Target sequence: MRLPGAFTAIPTVTGDGVRLRAPRQEDLPGLVRAFSDERVRRFMPVPCEYTAAHAQNFIDTAPAMWRAHRAVFVLADAASDTFIGEAELLSLNELYRSAEAAFLLDAPARRLRTAVAGVRLLCRFGFEELGLTRIEAFTDLDNRAVHYVGAHAGFRKEGIARGKIPGPGGQRRDCLVAALLPGDLAPQR

Starting binder sequence: MYFYASFDFIEMYNIVREAAKDKKEATIYMLFGDGEYIFKYKKGKFVAYYKEGDKIVKVYELR

Co-folded model of the target and the binder:
Amino acid sequence: MRLPGAFTAIPTVTGDGVRLRAPRQEDLPGLVRAFSDERVRRFMPVPCEYTAAHAQNFIDTAPAMWRAHRAVFVLADAASDTFIGEAELLSLNELYRSAEAAFLLDAPARRLRTAVAGVRLLCRFGFEELGLTRIEAFTDLDNRAVHYVGAHAGFRKEGIARGKIPGPGGQRRDCLVAALLPGDLAPQR
Amino acid sequence: MYFYASFDFIEMYNIVREAAKDKKEATIYMLFGDGEYIFKYKKGKFVAYYKEGDKIVKVYELR
């Protein structure tokens, strides 16, 4: 297994029309837009306002996140290199060779094909470059769009984690537990 | 599209300490629940605050 902190720079990987790369200053408007979108915030802890200062902080600290073994990327269109979203592998466990995937797409880029390609590219990096053997994802049980994207990316449902996700006003929400193994990234249909 | 991301304070301590190497201090924000965590590293001290609306409370500290 190779930890994110072993990389001297945030890597760039391209596949299926999308690219994972380091955050750049040019991504700042897209970051603000993606984190401020009502459809994203529905499933996030609101009412915290996401500002340009938060986006700048993310851009500036991404190298430090990698040194501390949290693999953060911007997802970009491979042809134009324009911002699509943010993607990361976190909670890495070296002994079990496992991690969690987290993903956020900007509203203009929320096409099914693009989302599936981004999820698959992130997980391929995790398996091939980090040597992971299992990637987990947790999503709000009511976020049906994400369930659909996960299934098309090859994630298999493993169950419902009751009350796992804290929500607004002390509300607890259930989440879908899904996982992806290297064999689940079979060649595209 | 949003996947739930988990974290722990030791992971955030390591991140903010790495971010502070060049400038001797750093701050990292993380949205969570009804507000956000604010993680600060300065002068060898790590502090986590939780901000909800206008209210900010210290919730963790490490020397």
């Amino acid at each position: 297994m190779r930890l994110p902190g072993a990389f001297t720079a945030i890597p760039t990987v391209t596949g299926d029309g999308v690219r994972l790369r380091a955050p750049r200053q040019e991504d700042l408007p897209g970051l603000v837009r993606a984190f401020s979108d009502e459809r994203v915030r529905r499933f996030m802890p609101v009412p915290c306002e996401y500002t340009a200062a938060h986006a700048q902080n993310f851009i500036d600290t991404a190298p430090a996140m990698w040194r501390a073994h949290r693999a953060v990327f911007v997802l970009a269109d491979a042809a134009s290199d324009t911002f699509i979203g943010e993607a990361e592998l976190l909670s890495l466990n070296e002994l079990y060779r496992s991690a969690e995937a987290a993903f956020l797409l900007d509203a203009p880029a929320r096409r099914l094909r693009t989302a599936v390609a981004g999820v698959r590219l992130l997980c391929r990096f995790g398996f091939e470059e980090l040597g992971l053997t299992r990637i987990e994802a947790f999503t709000d049980l009511d976020n049906r769009a994400v369930h659909y994207v996960g299934a098309h990316a090859g994630f298999r449902k493993e169950g419902i984690a009751r009350g796992k996700i804290p929500g607004p006003g002390g509300q607890r929400r259930d989440c879908l537990v899904a996982a992806l193994l290297p064999g689940d990234l079979a060649p595209q249909r | 599209m949003y996947f739930y991301a988990s974290f722990d304070f030791i992971e955030m301590y390591n991140i903010v300490r790495e971010a502070a190497k060049d400038k001797k201090e750093a701050t990292i924000y993380m949205l969570f629940g009804d507000g956000e965590y604010i993680f600060k590293y300065k002068k060898g001290k790590f502090v986590a605050y939780y901000k909800e609306g206008d209210k900010i409370v210290k919730v963790y500290e490490l020397r």

The target was a GCN5-related N-acetyltransferase from Streptomycetaceae, or possibly one domain of it, and the binder a 63-residue minibinder. All structures and changes in binding described here were predicted rather than measured.

The binder's N-terminal loop lay against target strands bearing F103 and F138. Its first helix met target A64, M65, R67, A68 and R70, while its first strand and the following loop ran past target T61, N57, H54 and Y50.

## Variant 1: D34N

Under D34N, predicted affinity for the target held steady. This binder loop residue lost its charge and packed against target P47 instead of P168, to no evident advantage, so the starting design was retained.

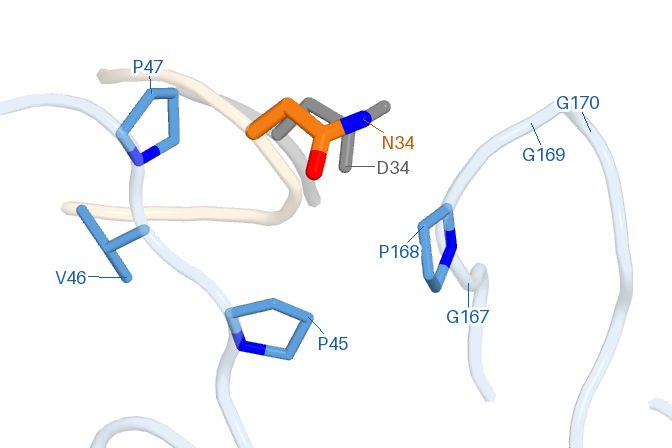
D34N near target P47 and P168, with the old side chain gray, the new one orange and target residues blue. The close-ups each come from a single predicted structure, whose polar contacts are dashed; the text follows the consensus of the predictions, so the two can differ.

## Variant 2: Y29E + D34F

With Y29E + D34F, the binder was expected to bind much as before. In the first strand, E29 kept the backbone hydrogen bond to target N57 but lost the tyrosine's packing on H54 and N57. Binder F34 settled on target P166, while T27, I28 and F32 lost target contacts. Gains and losses may have cancelled, and neither change was kept.

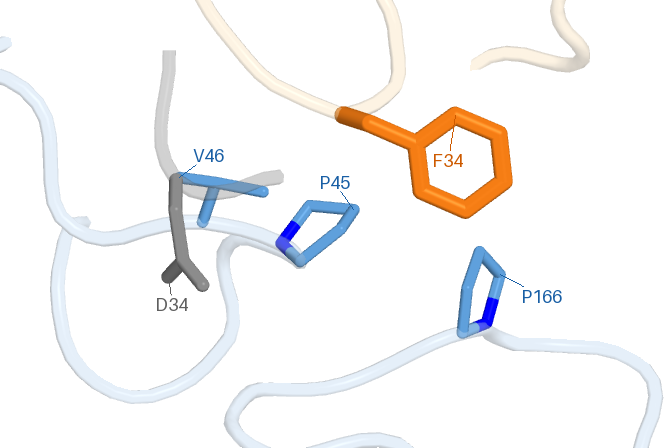
D34F near target P45, V46 and P166, with the old binder laid onto the new pose.

## Variant 3: Y4A

The sequence containing Y4A bound with essentially unchanged tightness in the prediction. The N-terminal loop tyrosine had packed on target F138, I165 and P166 and made a backbone hydrogen bond with F138. Alanine touched only I165, and binder F3 also lost contacts. These losses do not explain the neutral result, and the change was set aside.

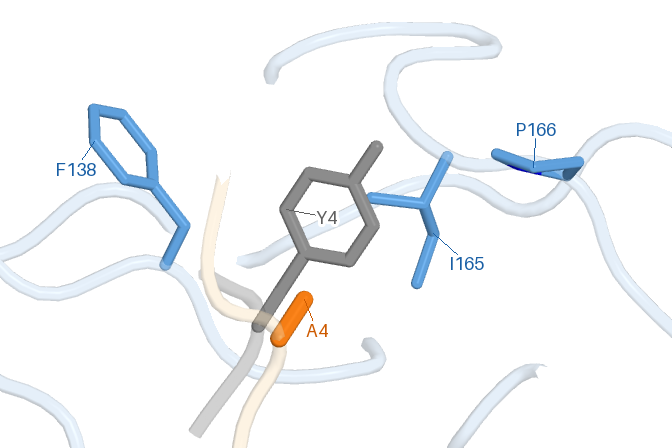
Y4A beside target F138, I165 and P166.

## Variant 4: A5F + Y29R

The A5F + Y29R form was predicted to grip the target less tightly and was discarded. Binder A5 had only grazed target R70, L90 and A102, whereas Y29 had packed on target H54 and N57. The variant could not be placed reliably, and neither change could be singled out as the cause.

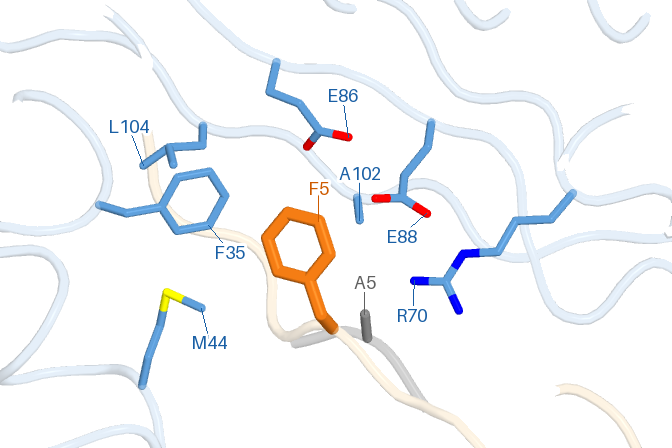
A5F amid target R70, E86, E88 and A102.

## Variant 5: M1F

Variant M1F had a computed affinity similar to that of the best design so far. The terminal phenylalanine kept methionine's packing on target L105, V146 and V149, and added A115, A145 and a backbone hydrogen bond with L105. Binder D34 lost target P168. The nonpolar patch apparently accepted either side chain, and methionine stayed.

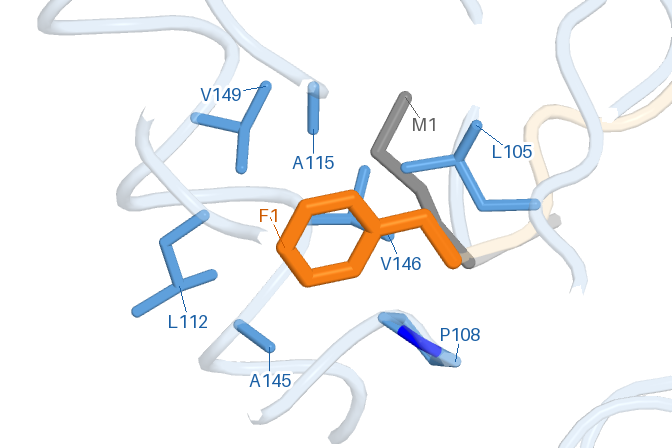
M1F among target L105, A115, A145, V146 and V149.

## Variant 6: D34Q

Under D34Q, modelled affinity stayed level, and the change was dropped. Where aspartate had packed on target P168, glutamine merely brushed V46, P47 and P168. Together with D34N, this suggested that binder position 34 contributed little.

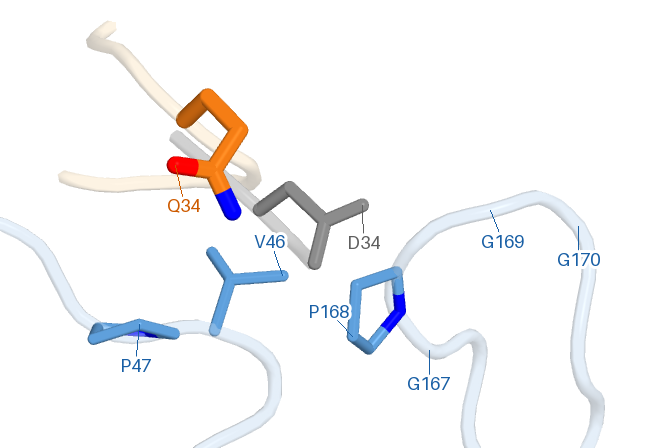
D34Q near target V46, P47 and P168.

## Variant 7: E18Y

With E18Y, the binder was predicted to bind about as avidly as before. The helical glutamate had formed a salt bridge with target R67. Tyrosine gave this up but kept the backbone hydrogen bond to R67 and extended the packing from A64 and R67 to A68, while binder I15 reached target A64. Packing perhaps made up for the lost charge pair, but the change was not adopted.

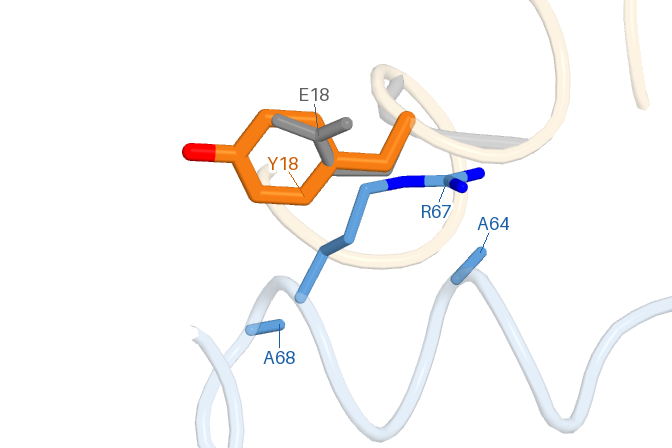
E18Y beside target A64, R67 and A68.

## Variant 8: Y4S

The sequence containing Y4S was computed to bind no more or less tightly, and was not kept. Serine lost target P166 but preserved the backbone hydrogen bond with F138 and the packing on F138 and I165. As with alanine, the aromatic ring appeared dispensable.

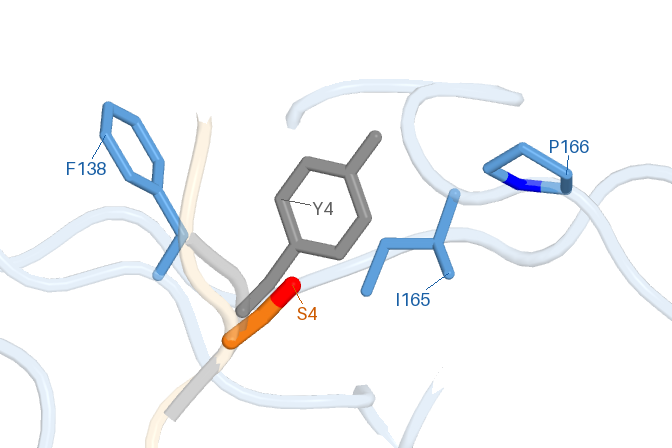
Y4S beside target F138, I165 and P166.

## Variant 9: A5R

The A5R form gripped the target more tightly in the model and became the best design so far. Where alanine had made only glancing contact, arginine formed salt bridges with target E86 and E88, packed on A102 and hydrogen-bonded to the F103 backbone. Binder S6 also gained a backbone hydrogen bond to target R70. The long, positive side chain probably helped by reaching two acidic groups that alanine could not.

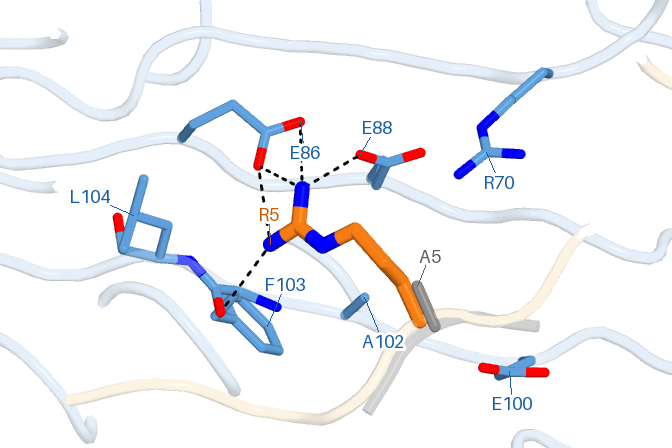
A5R with target E86, E88, A102 and F103.

## Variant 10: Y2W + A19M

Variant Y2W + A19M had lower predicted affinity than the A5R design and was rejected. Binder Y2 had packed on target V40 and M44, with a backbone hydrogen bond to N143, while helical A19 had scarcely reached target T61, A64 and R67. Either larger residue might have crowded the interface, but no dependable pose emerged to test this.

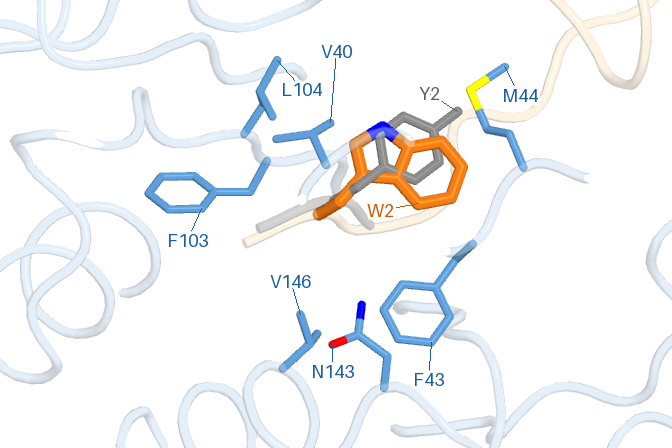
Y2W near target V40, F43, M44 and N143.

## Variant 11: E18N

Under E18N, computed affinity fell, so glutamate stayed. Short, neutral asparagine could neither form the salt bridge with target R67 nor offer the packing surface of the previously tolerated tyrosine. That may explain the decline, although the variant's placement was uncertain.

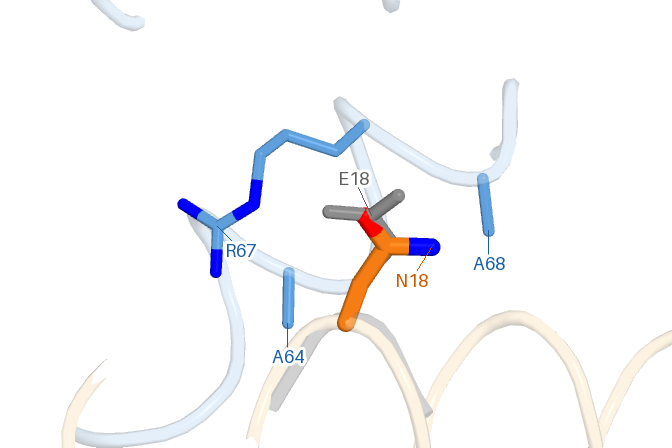
E18N near target A64, R67 and A68.

## Variant 12: E18K

With E18K, the binder was expected to bind far less avidly, and the change was discarded. Lysine put a positive charge where glutamate had paired with target R67. Repulsion would account for a heavier penalty than asparagine's, but again there was no trustworthy pose.

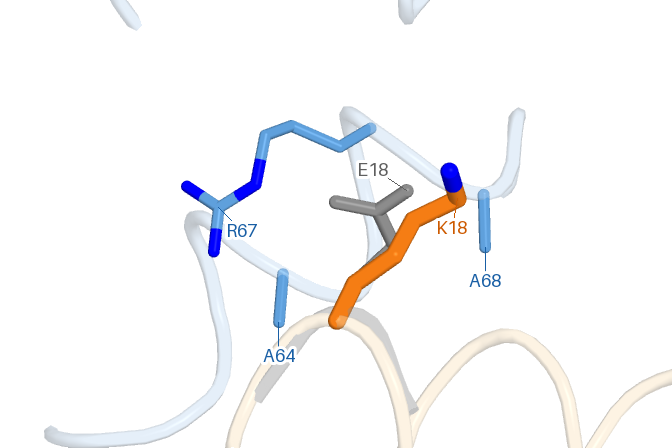
E18K near target A64, R67 and A68.

## Variant 13: I28L

The sequence containing I28L was predicted to bind more tightly and was carried forward with A5R. Both side chains packed from the first strand onto target T61. Elsewhere, binder E11 gained packing on target R70, and binder G33 lost a backbone hydrogen bond with target P45. Leucine's different branching may have fitted better, but the contacts gave no clear explanation.

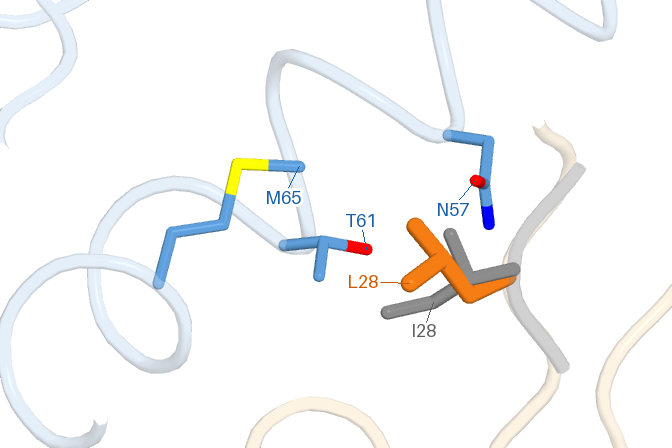
I28L beside target N57, T61 and M65.

## Variant 14: Y29L + M30T

The Y29L + M30T form had a tighter predicted grip and became the best design so far. L29 preserved the packing on target H54 and N57 and the backbone hydrogen bond to N57, and also reached A53. Binder position 30 made no lasting target contact before or after. Further away, binder E11 bonded to the target S91 backbone and E18 packed on A68, while contacts around target R70 shifted. Leucine may have suited the target helix, but the gain belonged to the pair.

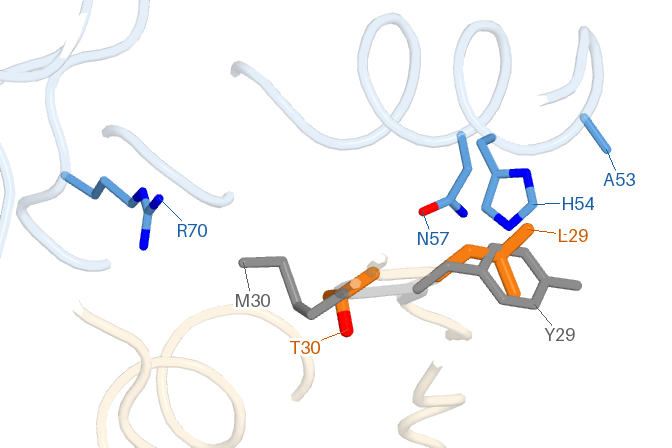
Y29L + M30T with target A53, H54, N57 and R70.

## Variant 15: L29A

Variant L29A had far lower computed affinity than the best design so far, and leucine was retained. Alanine lost the packing on target A53, H54 and N57 along with the backbone hydrogen bond, and binder L28 came off target T61. A side chain larger than alanine seemed necessary to seat this strand.

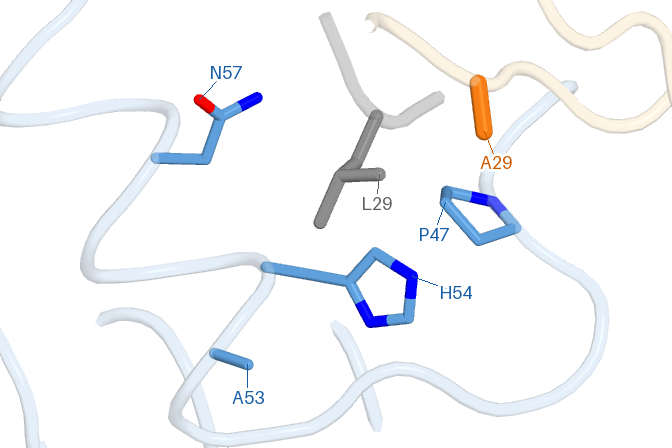
L29A near target A53, H54 and N57.

## Variant 16: F3D

Under F3D, predicted affinity went down, and the change was rejected. Aspartate kept the backbone hydrogen bond and packing with target F103 but lost A102, A137 and V146. Binder R5 also lost its bond to the F103 backbone. A small, charged residue was probably a poor match for this nonpolar pocket.

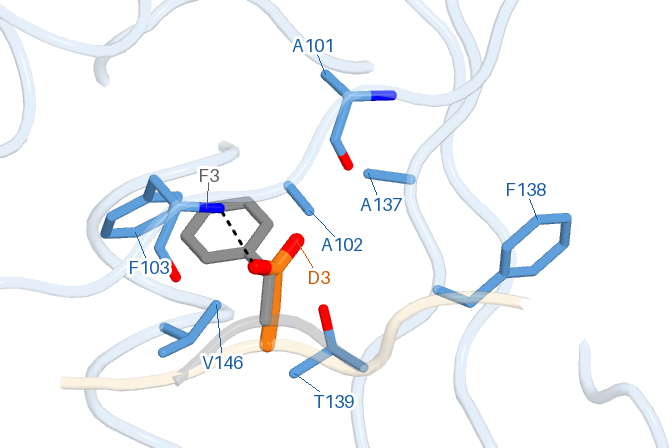
F3D among target A102, F103, A137 and V146.

## Variant 17: E18Y

With E18Y, now made on the current best design, the binder was expected to bind less avidly, so glutamate remained. Tyrosine packed on target A64, R67 and A68, but glutamate by now did so too. The salt bridge and backbone hydrogen bond to R67 disappeared, as did binder D22's salt bridge with it. The earlier neutral change thus seemed to sacrifice more here and add less.

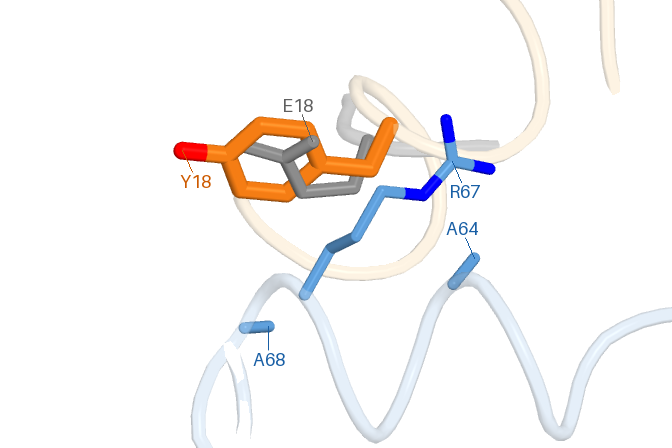
E18Y beside target A64, R67 and A68.

## Variant 18: G35W

The sequence containing G35W bound far more loosely in the prediction and was discarded. The loop glycine had skimmed target V46 and P47, and tryptophan only skimmed C48. These contacts did not explain so large a loss, though the loop may have needed glycine's small size or backbone freedom.

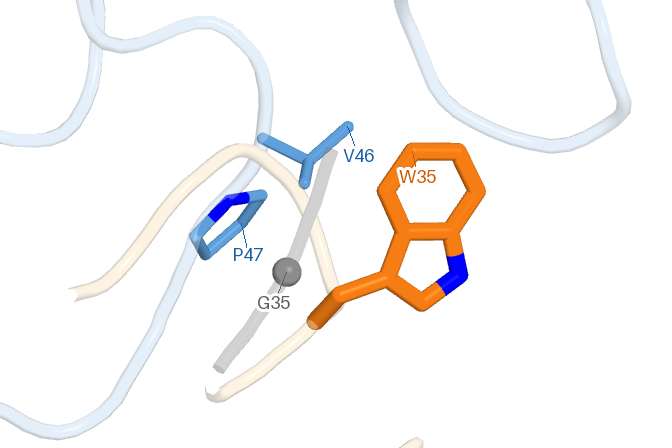
G35W near target V46 and P47.

## The final design

The best design overall carried A5R + I28L + Y29L + M30T. It was predicted to bind far better than the start, with a confidently modelled interface.

Final binder sequence: MYFYRSFDFIEMYNIVREAAKDKKEATLLTLFGDGEYIFKYKKGKFVAYYKEGDKIVKVYELR

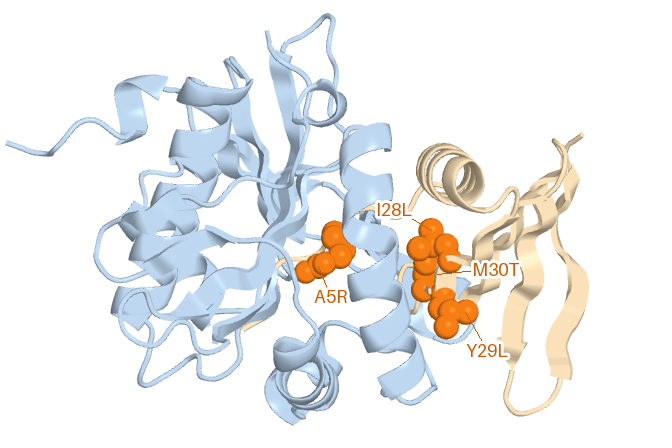
The final complex, with the target pale blue, the binder pale orange and side chains differing from the start as orange spheres.

## What the target wants from a binder

In the binder's N-terminal loop, the predictions favored arginine at position 5, paired with target E86 and E88, and phenylalanine rather than aspartate at position 3, against target A102, F103, A137 and V146. Position 1 accepted methionine or phenylalanine, and position 4 tolerated small residues.

In the binder's helix, they favored glutamate at position 18, facing target R67. Lysine was strongly disfavored there, asparagine less so, and tyrosine was tolerated only in the starting design. In the first strand, they favored leucine at position 28 against target T61, and leucine at 29, introduced with T30, against target A53, H54 and N57.

Binder position 34 appeared permissive. The predictions argued strongly against alanine at 29 and tryptophan at 35, and also against A5F + Y29R and Y2W + A19M, whose individual effects remained unresolved.